# Nanobody variants against a gamma-glutamylcyclotransferase family protein

The target was a gamma-glutamylcyclotransferase family protein from Gammaproteobacteria.

Target sequence: MEHLVFVYGTLRQGESNHFLLRDSQFLGFWTTPPDYALYDLGEYPGMIPGRESICGEVYAVNETCLAALDKLEDIPVEYRREVMNTTFGHAWVYIYQDKSKLKNHIPSGDWCNR

Starting nanobody (VHH), numbered sequentially along the chain: QVQLQESGGGLVQAGGSLRLSCTTSGFTLDRYYISWFRQAPGEEREFVGAILIIVDIADYADSVKGRFTISRDNAKNTFYLQMNSLKTEDTAVYYCAATGPHGYRLASGQNYWGQGTQVTVSS

The predicted pose of the binder on its target:
């Protein structure tokens, strides 16, 4: 079964965890509606509900890859998965759980140009 | 107290093989990368490869792909770097390092370092 995933942080092209997607199909760049906010948590970002647009990438992944991403994101403790509507279809996105740990707002909405 | 200790370095002829060990202690590594870096004299530390422990998936620098393999011994918290088809340009001090799941390719992003072990590849 194939899933779509929207990634906005360390899984993006050129970022530290991108190799987990090396066998997955890149579908394209995509920017969310203004329904989110992005924060720098130190070595990685967290996205929460808000009023800003977030830059990212959409990939088609198999069940094995999705399971690896869930382990990376420490589901359900650190992040949770939600469904997001994209121009490529319904995609999973990882939403940060603990708002008390948010520190440095990324006003651009773009982890790769923060 | 987290500690990393490399061993297994030495002198080997080009084309040969060598296995390095990285013994870990002081914490549970489930959410960590274990990485290997190397440093030749007068150069910066260069990424060699890493394993994301929770998923048991490794990634490698292009210069070592197909020649080097990272593995681990679950019973002893020991990680290995198997180095095959060694070249003289592989001569360096090899370090193991550990970091959380997001910054493993950068030397500046590592939380913990071992002391290093010398590998010398002769022609």
């Amino acid at each position: 079964m194939e899933h779509l995933v929207f990634v906005y942080g360390t899984l993006r092209q050129g970022e530290s965890n991108h190799f987990l997607l090396r066998d997955s199909q890149f579908l394209g760049f995509w920017t969310t509606p203004p329904d989110y906010a992005l924060y720098d948590l130190g070595e990685y970002p967290g996205m929460i509900p808000g009023r800003e647009s977030i830059c990212g990438e959409v990939y088609a992944v198999n069940e094995t890859c999705l399971a690896a991403l869930d382990k990376l994101e420490d589901i359900p403790v650190e992040y949770r998965r939600e469904v997001m509507n994209t121009t490529f279809g319904h995609a999973w996105v990882y939403i940060y759980q603990d708002k008390s740990k948010l520190k440095n707002h990324i006003p651009s909405g773009d982890w790769c140009n923060r | 107290q987290v500690q990393l200790q490399e061993s297994g370095g030495g002198l080997v002829q080009a084309g040969g093989s060598l296995r390095l060990s990285c013994t870990t202690s002081g914490f549970t590594l489930d959410r960590y990368y274990i990485s290997w870096f190397r440093q030749a004299p007068g150069e910066e530390r260069e990424f060699v490869g890493a394993i994301l422990i929770i998923v048991d998936i490794a990634d490698y620098a292009d210069s070592v792909k197909g020649r080097f393999t990272i593995s681990r011994d679950n019973a002893k918290n020991t990680f290995y770097l198997q180095m095959n088809s060694l070249k003289t340009e592989d001569t360096a001090v090899y370090y193991c390092a550990a970091t959380g799941p997001h910054g493993y390719r950068l030397a500046s992003g590592q939380n913990y370092w071992g002391q290093g072990t010398q590998v010398t590849v002769s022609s």

All structures and effects on binding described here came from computation, and none was measured in an experiment.

## CDR3 and CDR1 beside target Ser16, Asn17 and Phe19

The first variant changed binder Tyr104 to Leu in CDR3, and predicted affinity was higher than for the starting design. The tyrosine had hydrogen-bonded to the backbone of target Ser16 and rested against Ser16 and Phe19, whereas the leucine only grazed them. Nearby, binder His102 traded its packing against target Glu43 for contact with Leu72. The smaller side chain may have let the loop settle more favorably, although the contacts did not clearly explain the gain. This variant became the current lead.

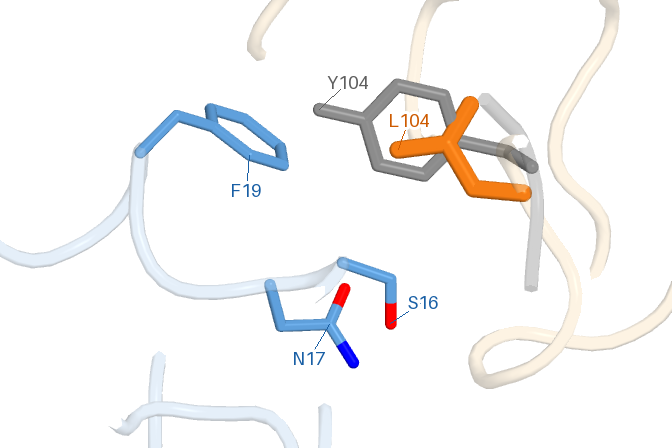
Binder Tyr104 to Leu, with the old side chain in gray, the new one in orange, and target Ser16, Asn17 and Phe19 in blue. Each close-up shows one of several predicted models, with close polar atoms joined by dashes; the text follows the consensus of the predictions, so the two can differ.

Binder Tyr33 to Phe in CDR1, together with Gly109 to Arg in CDR3, was predicted to weaken binding greatly. In the current lead, Tyr33 hydrogen-bonded to target Asn17 and lay against Phe19, while binder Gly109 just reached target Glu43. The variant could not be placed reliably on the target. Phenylalanine lacks the tyrosine hydroxyl, and arginine adds bulk and charge where there had been no side chain, so either replacement could have contributed.

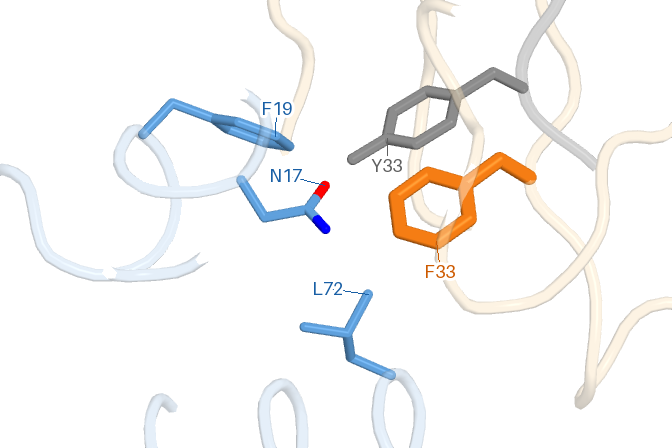
Binder Tyr33 to Phe, with target Asn17, Phe19 and Leu72.

## CDR2 along the target helices, and the middle of CDR3

With binder Ile54 to Thr and Asp59 to Glu, both in CDR2, predicted affinity was much lower. Ile54 had leaned on target Lys71, and binder Asp59 had touched target Phe19 while forming a salt bridge with Arg22. No dependable model of the new contacts emerged. Threonine offers less nonpolar surface to a lysine's hydrocarbon stem, and glutamate holds its charge farther out than aspartate, but these possible costs were not separated.

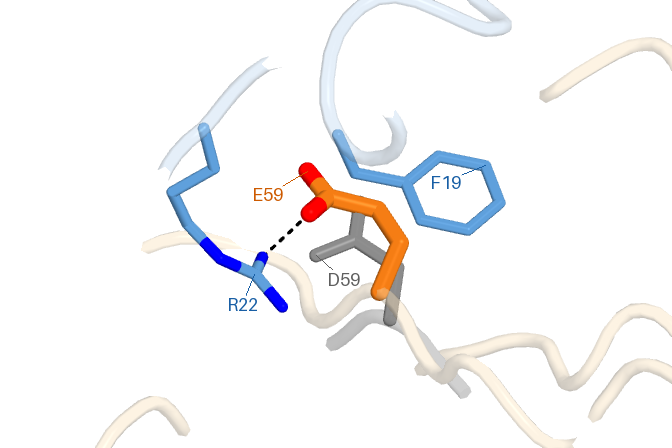
Binder Asp59 to Glu, with target Phe19 and Arg22.

The single replacement of binder Ala58 to Lys was predicted to impair binding severely. Ala58 had hydrogen-bonded to target Arg22 through its backbone, which a lysine could in principle also do. The variant's binding geometry was uncertain, but a positive charge near that arginine may have been unfavorable.

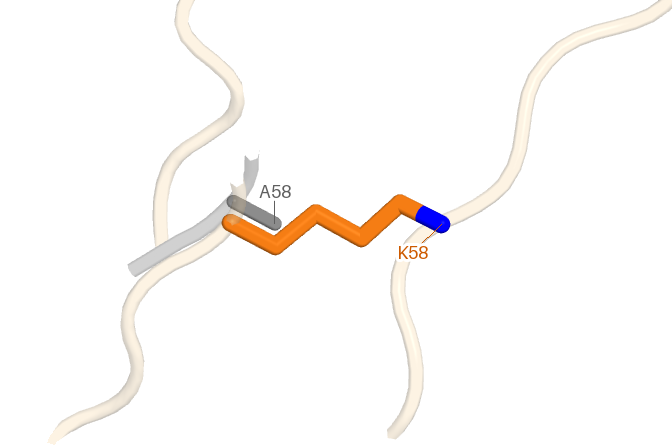
Binder Ala58 to Lys, with no target residue close enough to be drawn.

Another variant combined binder Ile54 to Leu in CDR2 with Gly103 to Ala and Arg105 to Ser in CDR3, and its predicted affinity was far lower. Ile54 had contacted target Lys71, while binder Gly103 and Arg105 had only brushed target Glu43 and Ser16, respectively. Without a trustworthy structure for the variant, the cause stayed open. Altered branching at position 54, reduced backbone freedom at 103 and the lost charge at 105 were all candidates.

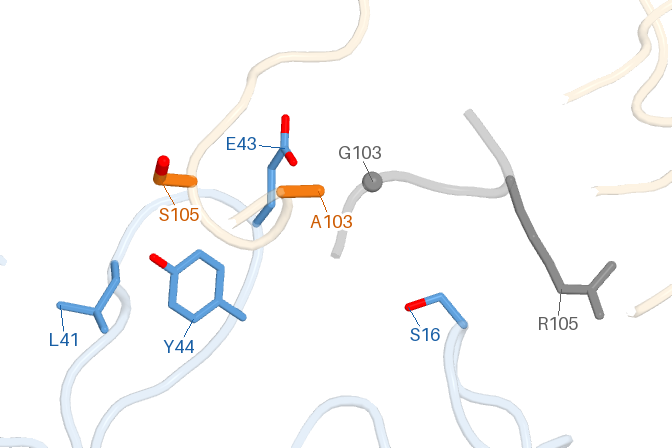
Binder Arg105 to Ser and Gly103 to Ala, laid onto the earlier design's pose, with target Ser16, Leu41, Glu43 and Tyr44.

Changing binder Ile57 to Pro was predicted to weaken binding sharply. The isoleucine had covered a hydrophobic patch formed by target Phe19 and Leu20, and the proline variant had no well-defined placement. Proline restricts the backbone and removes its amide hydrogen, so it may have distorted the stretch of CDR2 that also met target Arg22.

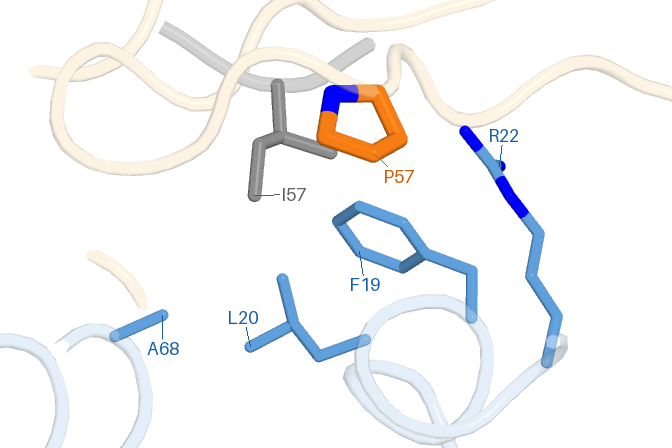
Binder Ile57 to Pro, laid onto the earlier design's pose, with target Phe19, Leu20, Arg22 and Ala68.

## Binder Arg31 and His102 around target Leu72

Binder Arg31 to Gly, in CDR1, gave a much lower predicted affinity. The arginine had hydrogen-bonded to the backbone of target Lys71 and Leu72, and had lain against Asp74 in a salt bridge. Its long, positive side chain suited this helix end, with backbone acceptors and an acidic residue close together. The variant's pose was unresolved, but glycine has no side chain to supply such interactions, which probably accounted for the loss.

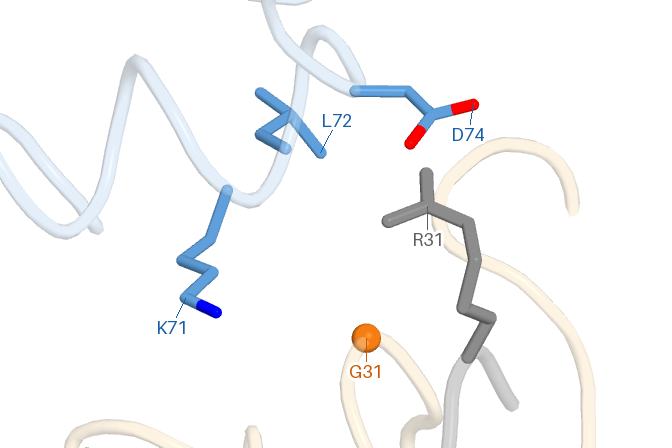
Binder Arg31 to Gly, with target Lys71, Leu72 and Asp74.

Pairing binder Arg31 to Lys with His102 to Ile was predicted to impair binding heavily. Lys31 gave up the arginine's contacts with target Lys71, Leu72 and Asp74 for a hydrogen bond to Tyr44 and a salt bridge with Glu78. Binder His102 had hydrogen-bonded to target Thr10 and nestled against Tyr44 and Leu72, whereas the isoleucine lay against target Glu43.

The nanobody also shifted. Its Tyr33 gained a hydrogen bond to the backbone of target Ser16, and its Pro101 met target Glu43 but lost a backbone hydrogen bond to Asn17. Keeping a positive charge at position 31 was evidently not enough to preserve the interface in this pairing.

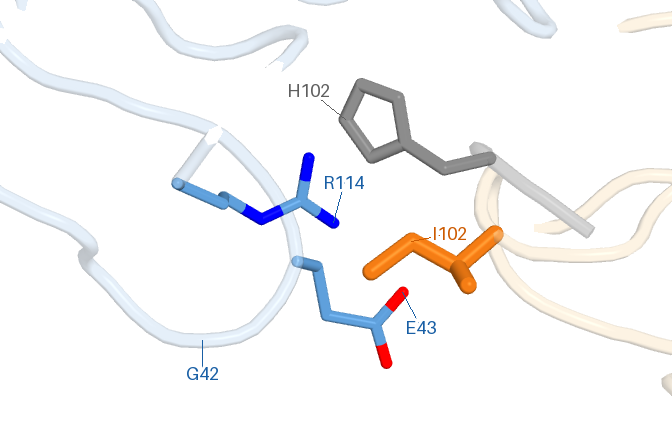
Binder His102 to Ile, with the old binder laid onto the new pose, beside target Gly42, Glu43 and Arg114.

## The loops around target Phe19 and Tyr44

For binder Ile57 to Phe with Asp59 to Phe, predicted affinity was far below that of the current lead. Both original residues had touched target Phe19, with the isoleucine also reaching target Leu20 and the aspartate pairing with target Arg22. The new rings could not be located with confidence. They may have crowded the patch, and phenylalanine could not have kept the salt bridge.

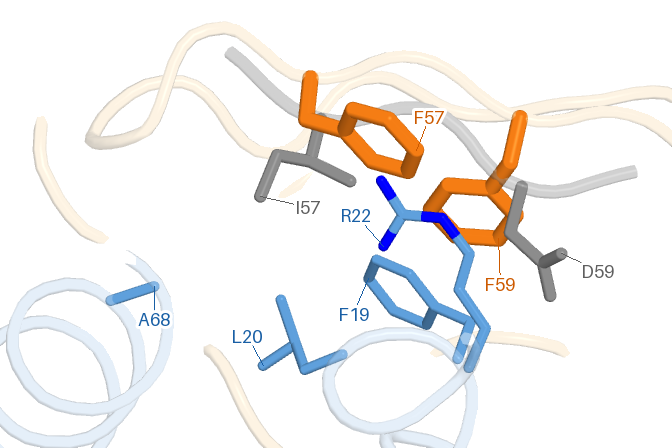
Binder Ile57 to Phe and Asp59 to Phe, with target Phe19, Leu20, Arg22 and Ala68.

Binder Leu29 to Phe, Tyr33 to Phe and Gln110 to Asp were together predicted to weaken binding greatly. Leu29 and Gln110 had made no consistent contact with the target, and the variant yielded no reliable complex. Losing the hydrogen bond from binder Tyr33 to target Asn17 was the most direct explanation, though the other replacements could have altered loop shape.

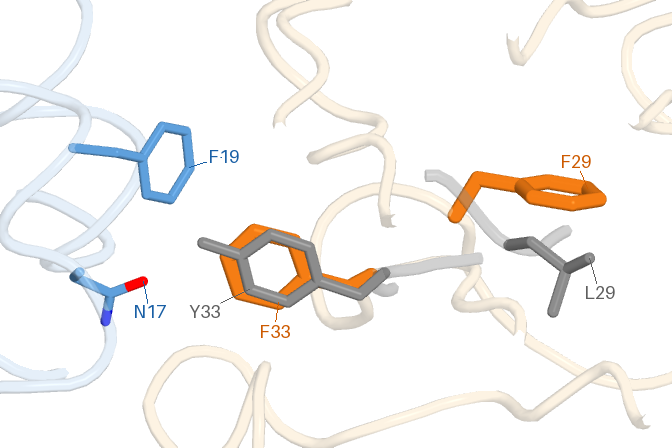
Binder Tyr33 to Phe and Leu29 to Phe, with target Asn17 and Phe19.

On its own, binder Asp59 to Pro made predicted affinity much lower. It removed the side chain that had rested on target Phe19 and paired with the charge of Arg22. With no credible pose to inspect, the missing salt bridge could not be distinguished from backbone strain introduced by proline.

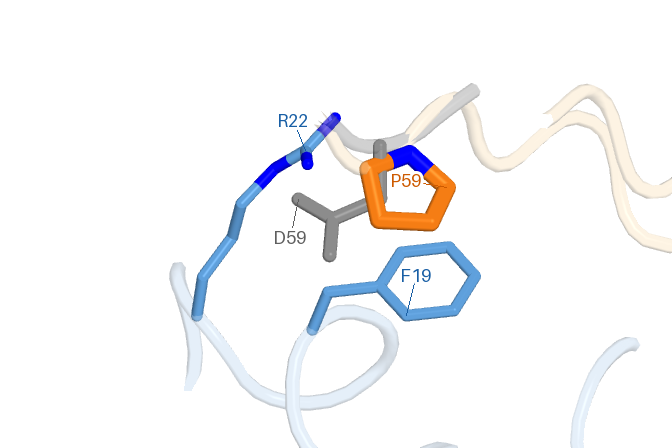
Binder Asp59 to Pro, laid onto the earlier design's pose, with target Phe19 and Arg22.

A variant carrying binder Arg31 to Tyr, His102 to Leu and Arg105 to Leu was predicted to impair binding severely. Arg31 had held the target at Lys71, Leu72 and Asp74. Binder His102 had hydrogen-bonded to target Thr10, and binder Arg105 had skimmed target Ser16. The new arrangement was uncertain, but more hydrophobic side chains were plausibly poor substitutes for these charged and polar groups.

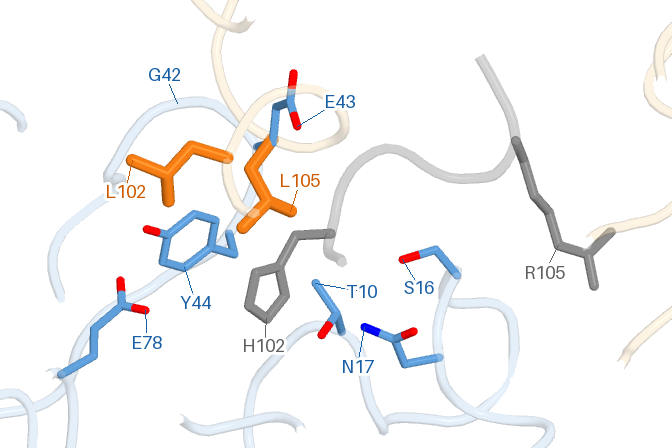
Binder His102 to Leu and Arg105 to Leu, laid onto the earlier design's pose, with target residues including Thr10, Ser16, Glu43 and Tyr44.

Binder Ile57 to Ala, combined with Asn111 to Gly in CDR3, was predicted to improve binding. Ala57 still touched target Phe19 but no longer reached Leu20, and binder position 111 had no lasting target contact before or after. The contacts therefore did not explain the gain, and neither replacement could be credited alone. They did suggest that a large side chain at 57 was unnecessary. Both replacements joined Leu104 in the current lead.

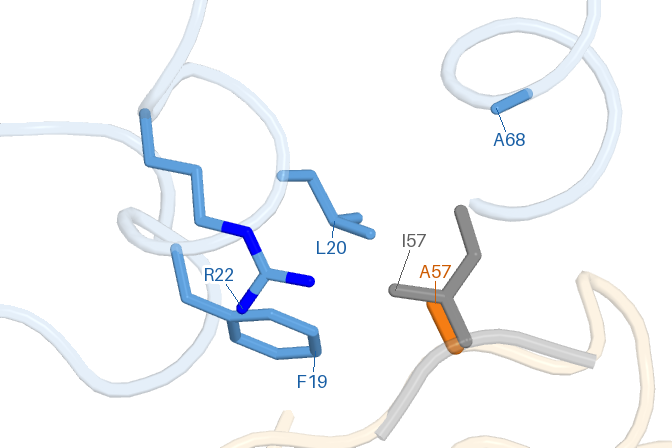
Binder Ile57 to Ala, with target Phe19, Leu20, Arg22 and Ala68.

## The target segment from Ser16 to Arg22

With binder Pro101 to Leu, Gly103 to Asn and Leu104 to Val, all in CDR3, predicted affinity was far lower. In the current lead, Pro101 only lightly touched target Asn17 and Leu72. Its replacement made backbone hydrogen bonds to target Ser16 and Glu43 and pressed against Tyr44. Binder Asn103 found no steady partner, and Val104 just grazed target Ser16.

Elsewhere, binder Tyr33 gained a hydrogen bond to the backbone of target Ser16, and binder His102 lost its packing against target Tyr44. Binder Arg31 engaged target Tyr44 and Glu78 while losing its hydrogen bond to Lys71 and its packing against Asp74. The new contacts apparently did not make up for those displaced.

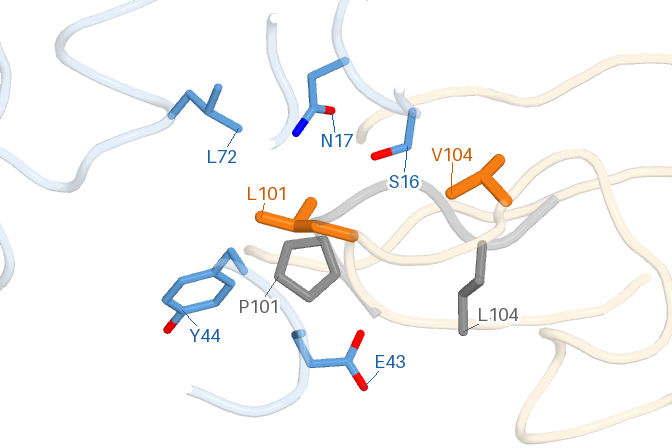
Binder Pro101 to Leu and Leu104 to Val, with the old binder laid onto the new pose, beside target Ser16, Asn17, Glu43, Tyr44 and Leu72.

Binder Tyr33 to Phe, this time alone, was predicted to weaken binding drastically. The ring that had lain against target Phe19 remained, but the hydroxyl available to bond with target Asn17 was gone, and no convincing pose was found. This isolated the hydroxyl as important and suggested that its loss could have sufficed to explain both earlier variants containing Phe33.

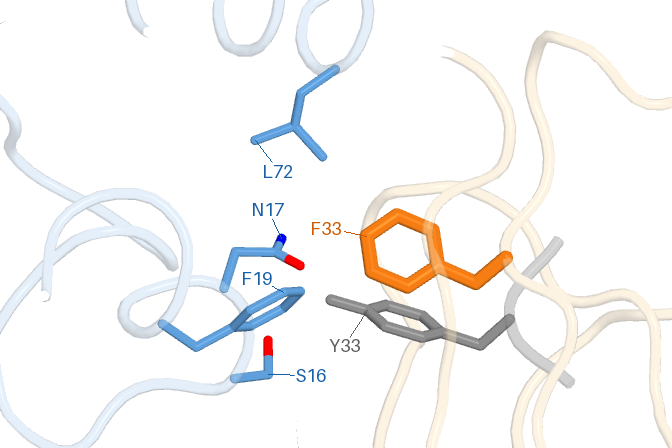
Binder Tyr33 to Phe, with target Ser16, Asn17, Phe19 and Leu72.

Together, binder Ala58 to Met, Thr99 to Ser and Ala107 to Ser were predicted to strengthen binding. Met58 kept the backbone hydrogen bond to target Arg22, and binder Tyr33 gained packing against target Asn17. CDR3 positions 99 and 107 had no persistent target contact in either form, so the benefit may have been indirect and could not be assigned to one replacement. The tolerance of methionine suggested that lysine's charge, more than its length, had been the difficulty at 58. All three replacements were carried into the current lead.

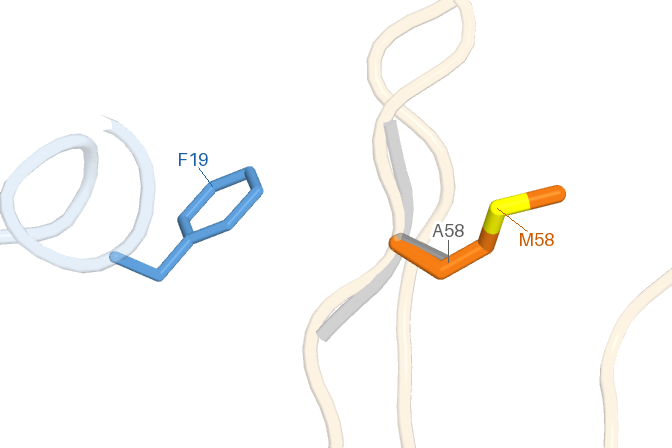
Binder Ala58 to Met, with target Phe19.

Binder Leu104 to Tyr restored the starting residue, and predicted affinity was lower. Leucine had by now settled against target Ser16. Tyrosine kept that contact and regained both the hydrogen bond to the Ser16 backbone and the contact with target Phe19, but binder Tyr33 lost its packing against target Asn17. As in the first variant, leucine was preferred despite making less contact, perhaps because tyrosine disturbed the fit of neighboring residues.

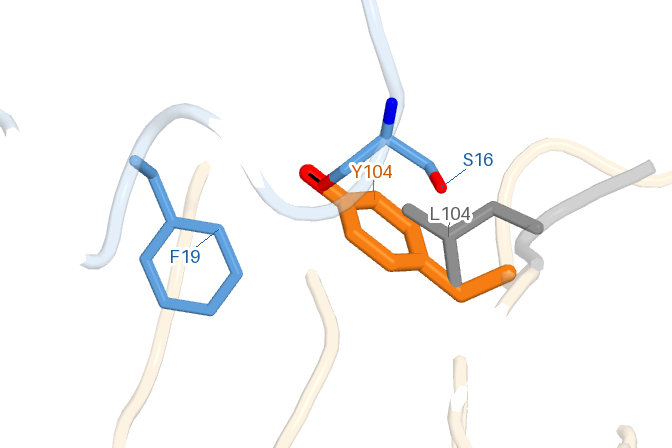
Binder Leu104 to Tyr, with target Ser16 and Phe19.

## The whole interface

The best design carried Ile57 to Ala, Ala58 to Met, Thr99 to Ser, Tyr104 to Leu, Ala107 to Ser and Asn111 to Gly. Its predicted affinity was much higher than that of the starting nanobody, and its interface was modelled with confidence.

Final sequence: QVQLQESGGGLVQAGGSLRLSCTTSGFTLDRYYISWFRQAPGEEREFVGAILIIVDAMDYADSVKGRFTISRDNAKNTFYLQMNSLKTEDTAVYYCAASGPHGLRLSSGQGYWGQGTQVTVSS

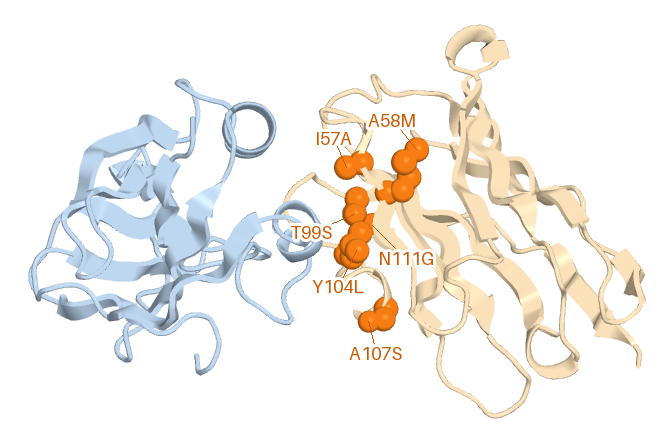
The whole final complex, with the target in pale blue, the binder in pale orange and side chains that differ from the start as orange spheres.

The predictions favored a binder anchored by CDR1. Arginine at 31 supplied hydrogen bonds to the backbone of target Lys71 and Leu72, beside the acidic Asp74. Tyrosine at 33 offered a hydroxyl to target Asn17 and a ring to Phe19.

In CDR2, the favored design kept the nonpolar Ile54 and Val55 against target Lys71, with the valine, which was never varied, also reaching target Ala68. Alanine sufficed at binder position 57. Target Arg22 was met by the backbone of an uncharged residue at 58 and by aspartate at 59.

In CDR3, the predictions preferred leucine to tyrosine at 104. Binder Pro101 and His102 made backbone hydrogen bonds to target Asn17 and Ser16, respectively, with the histidine also resting against target Tyr44 and Leu72. Binder Arg105 formed a salt bridge with target Glu15, though it lay near the like charge of target Arg114. Positions 101, 102 and 105 were changed only in combinations, so their individual requirements remained less certain.

The predictions argued most clearly against removing the side chain at 31 or the hydroxyl at 33, against lysine at 58, and against proline at 57 or 59. Paired aromatic rings at 57 and 59 were also disfavored, as was every combination that altered positions 101 to 103.